Q: What chemical problem does this site on Immunity protein 10, from Alloalcanivorax, pose for an antibody?

A: Its strands and loops mix many acidic side chains with aromatic rings and prolines. A binder must cover nonpolar surface while accommodating charges that are costly to take out of water. All structures and outcomes here are computed, and none has been checked by experiment.

Q: The target sequence is: MNATRVTFHARSVVLDHPEGFCYLLGFADDPENPERYLVLQRDFEALEAVEEAPGYYLEWCDPEHGGWGGVDTVTQTADALTLTFEAAVGEMLGLRCLTITFDAGGVDDATLSARLERMFRDCGVRLSLL

The starting Fv is: VH: EVQLVESGGGLVKPGGSLKLSCAASGFTIMLFYMSWVRQSPEKRLEWVAEVQHIKNNKYYPDTLTGRFTISRDNAKNTLYLEMTSLRSEDTAMYYCASSTLGLDYWGQGTLVTVSA VL: DIVMTQSPSSLAVSVGEKVTMSCRSSQSLFDEKLNINWFAWFQQKPGQSPKMLIYWASRRFSGVPDRFTGSGSGTDFTLTISSVQAEDLAVYYCKQSYDGITFGGGTKLEIK

Here is the predicted structure of the unmutated complex.
């Protein structure tokens, strides 16, 4: 029944896929021995103009906690990002609210804002970005 | 400028050991599932080992007898495959690969030949 | 282990012809939770490492021409090349990643 509120500090952050194969956002607590992480992934828009694109993939700490969609709100503040989840997804993840913090100035606010906007475009996610 | 460069292959006698390396540049391998896949002289592809992105869970096909060990050094951005008790049927080109969508980027391979 | 069976083992066609090849898995590759098939097609040209063509059974990988189409679900999958080009000379492999990873034996495409 109860989903958890979690905060972790991300020491490893990826805002782009290095080969450009998809949109990718990765946040991990430790660059060498991570225990907590969030991965968001989204295919590029198909040129066929067909509405079958699945949106974004989300994974919390374990491939077993992966799925399509399920984010309700995303709030960006200076050096932090907070996500809330739709009820069914929150139950599956065991996660009501996730806050990810960054070192001061460690992540460029404008870059993160742009990447969040394209990740969640047209997916019904309420964004409050910088 | 993303690269995966395998090394450490060569000629080895049956029963011998080798440690293969895959040096990555242009990206952080910790963020990806990393795998070893081999291709026999008959061109059959066989997955050999995988390490989970971010965490260190390791996976191997049931058909291998535990002679191979995958490891990842995040500080050196390098993937390894330690092979022991090598047999002639282990002769193959060994590829390092990364996965976002499932083995979507491959190195050029390093050849292992096991022969008396 | 999940067995992947490809057919035909080889075929030869002229440039511009349509090619269809198939891959069958010994069990379903459909993931009901994620609503995808853990199935992919790879192309290996002579002297090169394999390259991904299709993932999740039907999605074209980045940079893959639209003449390549993947279809099917569950246990039966098809790769279609609508108008073969000379550079499509390769061996094509299917792969499952539902439980471990296994590859099919390959289909060799030759250009007459």
């Amino acid at each position: 029944m109860n989903a958890t509120r979690v905060t972790f500090h991300a020491r490893s952050v990826v805002l782009d896929h290095p080969e450009g194969f998809c949109y990718l956002l990765g946040f991990a607590d430790d660059p060498e021995n991570p225990e907590r992480y969030l991965v968001l992934q989204r295919d590029f828009e198909a040129l066929e103009a067909v509405e079958e694109a699945p949106g974004y993939y989300l994974e919390w700490c374990d491939p077993e906690h992966g799925g399509w969609g399920g984010v309700d709100t995303v709030t960006q503040t200076a050096d932090a990002l907070t996500l809330t989840f739709e009820a069914a997804v929150g139950e599956m993840l065991g996660l009501r609210c996730l806050t990810i913090t960054f070192d001061a100035g460690g992540v460029d606010d404008a870059t993160l804002s742009a990447r969040l906007e394209r990740m969640f475009r047209d997916c019904g996610v309420r964004l409050s970005l910088l | 400028e993303v690269q995966l460069v395998e090394s450490g292959g060569g000629l080895v006698k049956p029963g011998g050991s080798l440690k293969l390396s895959c040096a990555a540049s242009g990206f952080t391998i910790m963020l990806f599932y990393m795998s070893w896949v081999r291709q026999s002289p008959e061109k059959r592809l066989e997955w050999v080992a995988e390490v989970q992105h971010i965490k260190n869970n390791k996976y191997y096909p049931d058909t291998l007898t535990g002679r191979f060990t995958i490891s990842r050094d995040n500080a050196k951005n390098t993937l390894y495959l330690e092979m022991t008790s090598l047999r002639s049927e282990d002769t193959a080109m060994y590829y390092c690969a990364s996965s976002t969508l499932g083995l979507d980027y491959w190195g050029q391979g390093t050849l292992v030949t096991v022969s008396a | 282990d999940i067995v992947m069976t490809q057919s035909p083992s080889s075929l030869a066609v002229s440039v511009g012809e349509k090619v269809t090849m198939s891959c069958r898995s010994s069990q379903s590759l459909f993931d009901e939770k994620l609503n995808i098939n853990w199935f992919a097609w790879f192309q290996q040209k002579p002297g090169q490492s394999p390259k991904m063509l299709i993932y999740w059974a039907s999605r074209r990988f980045s940079g893959v021409p639209d003449r390549f189409t993947g279809s099917g679900s569950g246990t039966d999958f098809t790769l279609t090349i609508s108008s073969v080009q000379a550079e499509d000379l390769a061996v094509y492999y299917c792969k499952q990643s539902y439980d471990g990873i296994t590859f099919g034996g390959g289909t060799k495409l030759e250009i007459k």

How are residues identified?

A: Numbering is sequential along each chain. Binder residues carry VH or VL, and all others belong to the target. Each mutant is made from, and compared with, the incumbent, the best design so far.

Q: What does VL F61E, in CDR-L2, do?

A: Predicted affinity is lower. VL Phe61 rests against the target's Phe21, and with glutamate the complex cannot be modelled reliably. Trading a ring for a negative charge probably removes useful nonpolar contact beside an already acidic surface. The starting design stays.

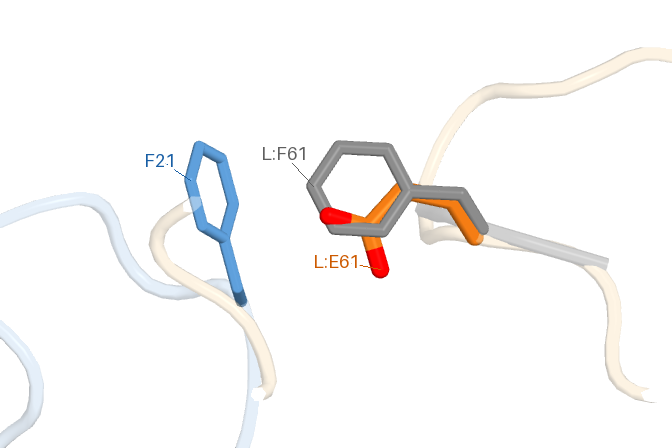
VL F61E near the target's Phe21, with the mutant laid onto the earlier pose, the old side chain gray, the new one orange and target residues blue. These views use one predicted model apiece and draw its polar contacts as dashes; the text goes by what most predictions agree on, which may be fewer bonds.

Q: And VH F32W, in CDR-H1?

A: This mutant has lower predicted affinity and is dropped. VH Phe32 lies against Pro18 and Leu24. Tryptophan keeps the aromatic character but may be too bulky there, although its binding arrangement is too uncertain to show a clash.

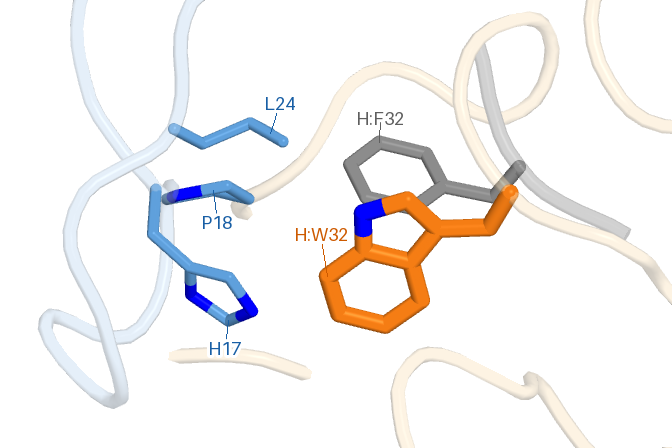
VH F32W with the target's His17, Pro18 and Leu24.

Q: How does VH L103R, in CDR-H3, fare?

A: Predicted affinity is much higher, and this becomes the incumbent. The leucine makes no consistent contact, whereas arginine lies along Phe21, hydrogen-bonds to Gln41 and forms a salt bridge with Asp43. Its long stem and charged tip seem suited to a ring bordered by polar groups.

Contacts shift elsewhere too. VH Thr28 gains Val14 and Asp16, and VH Leu31 reaches Leu24, while links to Pro63 and the backbones of Cys61 and Glu32 disappear. The benefit may therefore partly reflect a resettled interface.

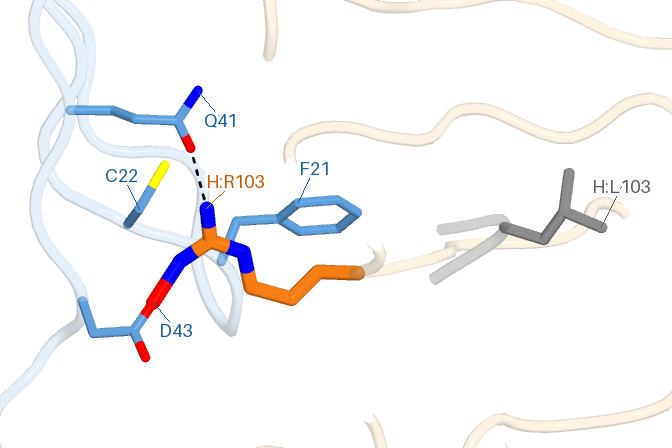
VH L103R with the target's Phe21, Cys22, Gln41 and Asp43, the old binder laid onto the new pose.

Q: What about VL R59K, in CDR-L2?

A: Predicted affinity is about the same, so the incumbent stands. Lysine preserves the arginine's salt bridge with Asp43, suggesting that either positive side chain serves.

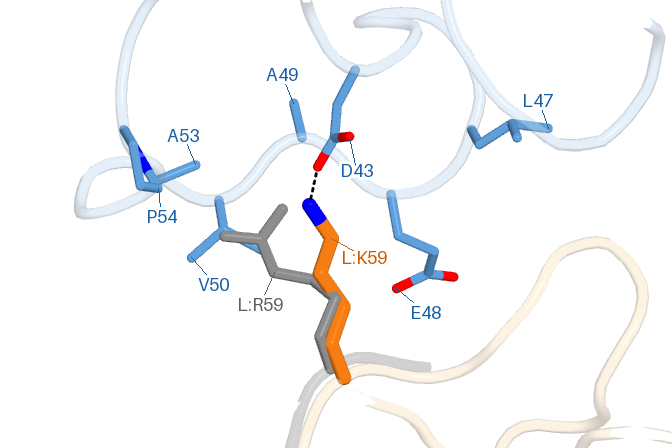
VL R59K with target residues including Asp43, Leu47 and Glu48.

Q: What follows from VL K33S, in CDR-L1?

A: Little change in predicted affinity, and the lysine is kept. VL Lys33 hydrogen-bonds to the backbone of Glu64, while the shorter serine finds no lasting partner. That bond apparently contributes little, perhaps because water can substitute for it.

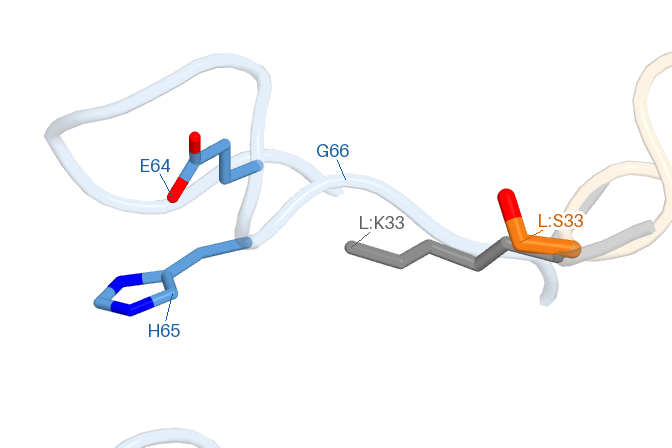
VL K33S beside the target's Glu64, His65 and Gly66.

Q: What happens with VH R103I, back in CDR-H3?

A: Predicted affinity holds roughly level, and arginine stays. Isoleucine gives up the bonds to Gln41 and Asp43 but still touches Phe21. Among other shifts, VH Thr100 meets Gln41 and VH Thr28 adds a hydrogen bond to Asp16, which may compensate.

Positive charge thus looks optional here. Arginine and isoleucine share the Phe21 contact that leucine lacks, so covering that ring may matter more. The contacts do not reveal why leucine, so similar to isoleucine, misses it.

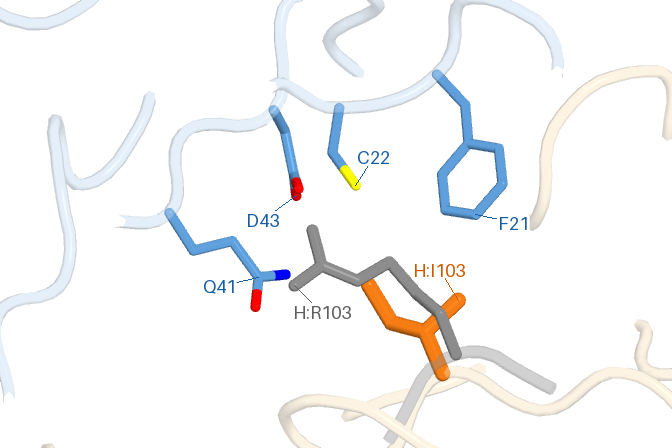
VH R103I with the target's Phe21, Cys22, Gln41 and Asp43.

Q: And the framework replacement VL Y55K?

A: It leaves predicted affinity essentially unchanged and is not adopted. The tyrosine's hydrogen bond to Asp43 becomes a salt bridge, but VH Arg103 loses its bonds to Asp43 and Gln41, gaining one to the Gly20 backbone. The two positive side chains may be competing for one carboxylate.

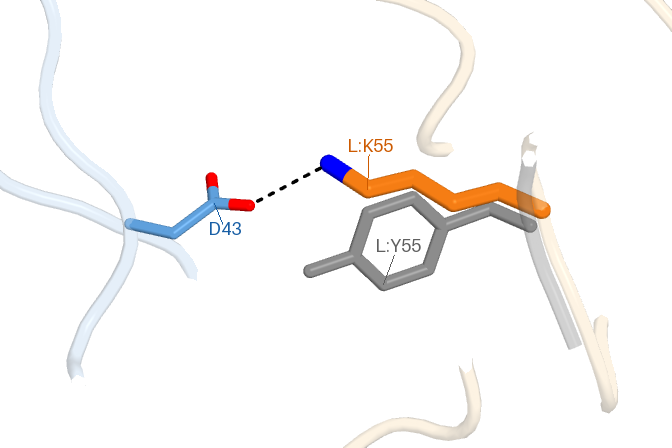
VL Y55K with the target's Asp43.

Q: How does VL N35H, in CDR-L1, compare?

A: The two designs are similar in predicted affinity, so asparagine remains. Neither side chain engages the target consistently, which probably explains the indifference.

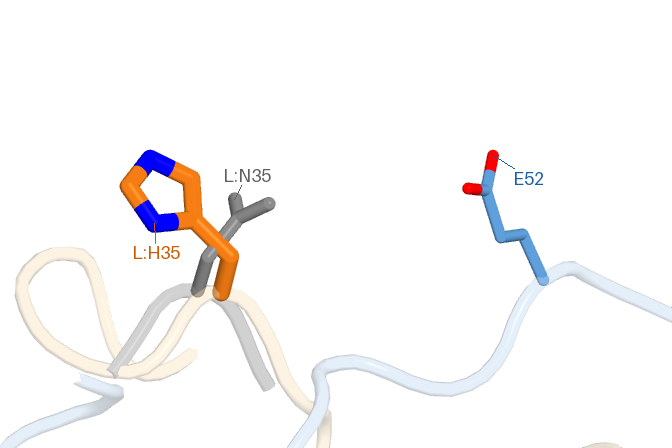
VL N35H near the target's Glu52.

Q: What does VL K33G give?

A: Much the same predicted affinity, with no change of incumbent. Glycine forfeits the bond to the Glu64 backbone, while VL Leu34 gains contact with Trp68 and VH Lys55 bonds to the Cys61 backbone. Even removing this side chain altogether seems tolerated.

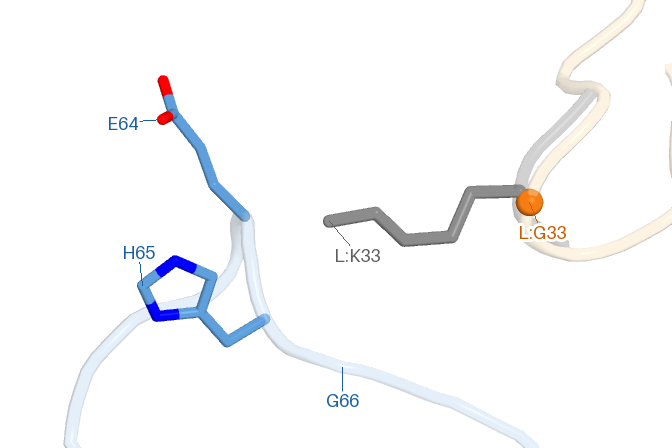
VL K33G beside the target's Glu64, His65 and Gly66.

Q: And reversing the charge with VL K33D?

A: Predicted affinity hardly moves, and the incumbent holds. The Glu64 bond goes, aspartate makes no regular contact, and VH Lys55 again reaches the Cys61 backbone. Since serine, glycine and aspartate all match lysine, this position appears insensitive to charge despite its acidic neighbour.

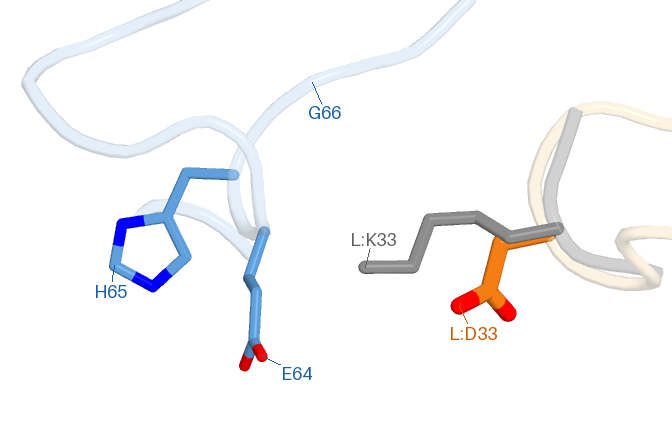
VL K33D beside the target's Glu64, His65 and Gly66.

Q: What about VL D31K, in the same loop?

A: There is no clear difference in predicted affinity, so it is set aside. Neither residue settles against the target, and VH Thr28 loses its backbone bond to Asp16 for no evident reason. Added positive charge seems to offer little this far from a partner.

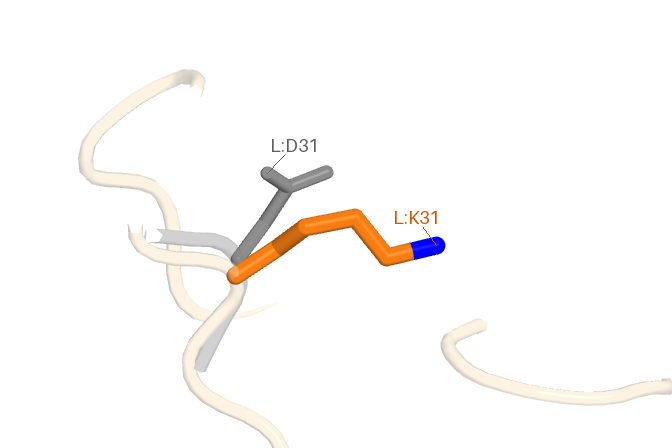
VL D31K, with no target residue close enough to be drawn.

Q: How does VH I54M, in CDR-H2, turn out?

A: Higher predicted affinity makes it the new incumbent, with VH Arg103 carried along. Isoleucine touches Pro34 and Tyr37, and methionine keeps both while extending to Val39. Its longer, unbranched side chain plausibly fills this nonpolar patch more completely.

Meanwhile VH Gln52 regains Pro63, VH Lys55 bonds to the Cys61 backbone and VH Thr28 adds a bond to Asp16. VH Leu31 loses Gly26, and VL Tyr55 loses Asp43. Those added hydrogen bonds also appear in mutants with unchanged outcomes, making the extra nonpolar contact the likelier explanation.

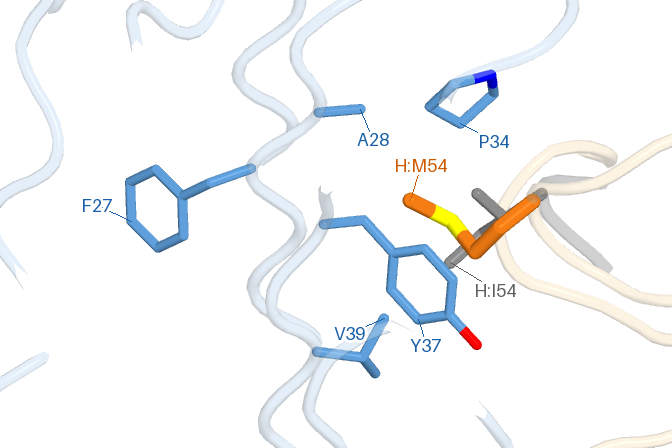
VH I54M with target residues including Pro34, Tyr37 and Val39.

Q: What is the effect of VL S62F, in CDR-L2?

A: Predicted affinity stays close to the incumbent's, and serine is retained. Serine touches Gly20, and phenylalanine adds Glu19, but VH Val2 loses Pro18 and VL Trp56 loses Pro54. Glutamate and glycine offer a ring little nonpolar surface, and the losses may cancel any gain.

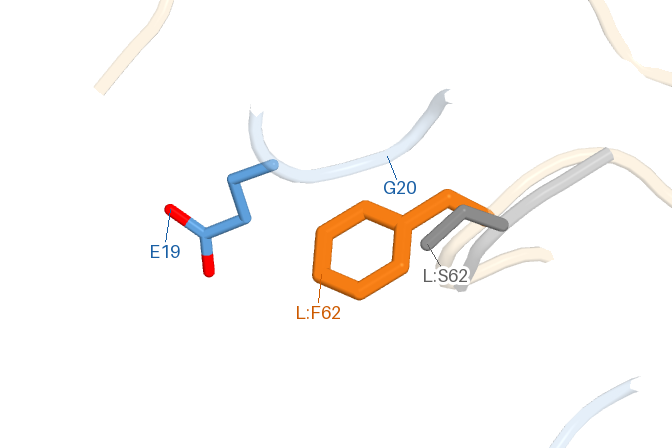
VL S62F with the target's Glu19 and Gly20.

Q: And VH T28N, in CDR-H1?

A: It comes out about even in predicted affinity, so threonine stays. Asparagine keeps the Val14 contact and the backbone hydrogen bond to Asp16 but loses the side-chain bond to that residue. VL Trp56 also loses Pro54. Neither lost contact appears essential.

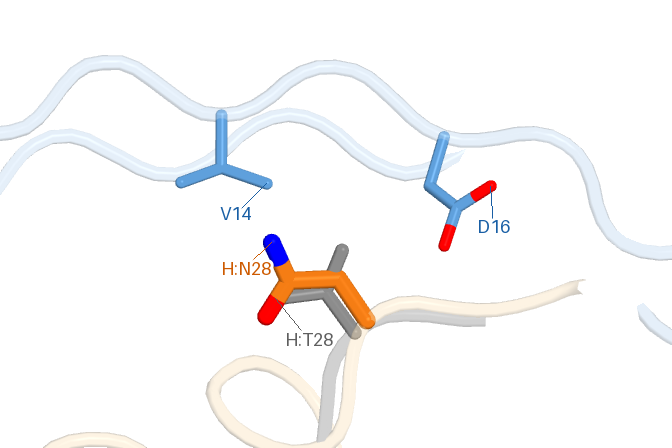
VH T28N with the target's Val14 and Asp16.

Q: Which design is best overall?

A: The one carrying VH L103R and VH I54M. Its predicted affinity is much higher than the starting design's, and its interface is modelled with confidence.

Its sequence is: VH: EVQLVESGGGLVKPGGSLKLSCAASGFTIMLFYMSWVRQSPEKRLEWVAEVQHMKNNKYYPDTLTGRFTISRDNAKNTLYLEMTSLRSEDTAMYYCASSTLGRDYWGQGTLVTVSA VL: DIVMTQSPSSLAVSVGEKVTMSCRSSQSLFDEKLNINWFAWFQQKPGQSPKMLIYWASRRFSGVPDRFTGSGSGTDFTLTISSVQAEDLAVYYCKQSYDGITFGGGTKLEIK

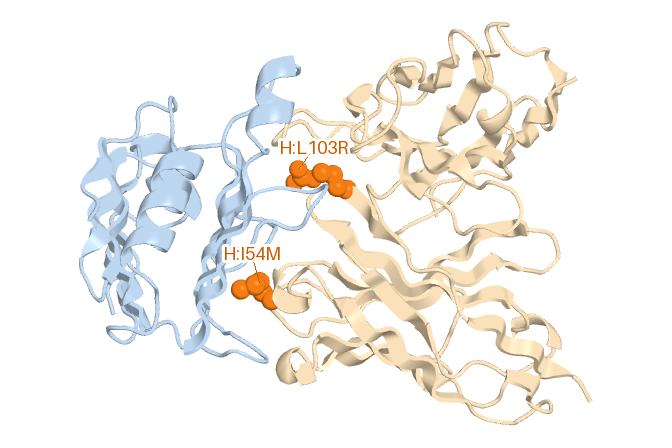
The final complex, with the target pale blue, the binder pale orange and side chains that differ from the start as orange spheres.

Q: What does this target want from a binder?

A: The predictions favor well-fitted cover of its nonpolar patches. Around Phe21, that means arginine or isoleucine at VH 103, phenylalanine at VL 61, and phenylalanine at VH 32, which also meets Pro18 and Leu24. Against Pro34, Tyr37 and Val39, they prefer methionine's flexible reach at VH 54. VH Leu101, VL Leu34 and VL Trp56 cover the area around Tyr57 and Trp68, though no replacement tests them.

Arginine and lysine both suit Asp43 from VL 59, but another positive charge nearby brings no predicted gain, nor do the changes at VL 31, 33 and 35. The replacements to avoid are glutamate at VL 61 and the larger tryptophan at VH 32.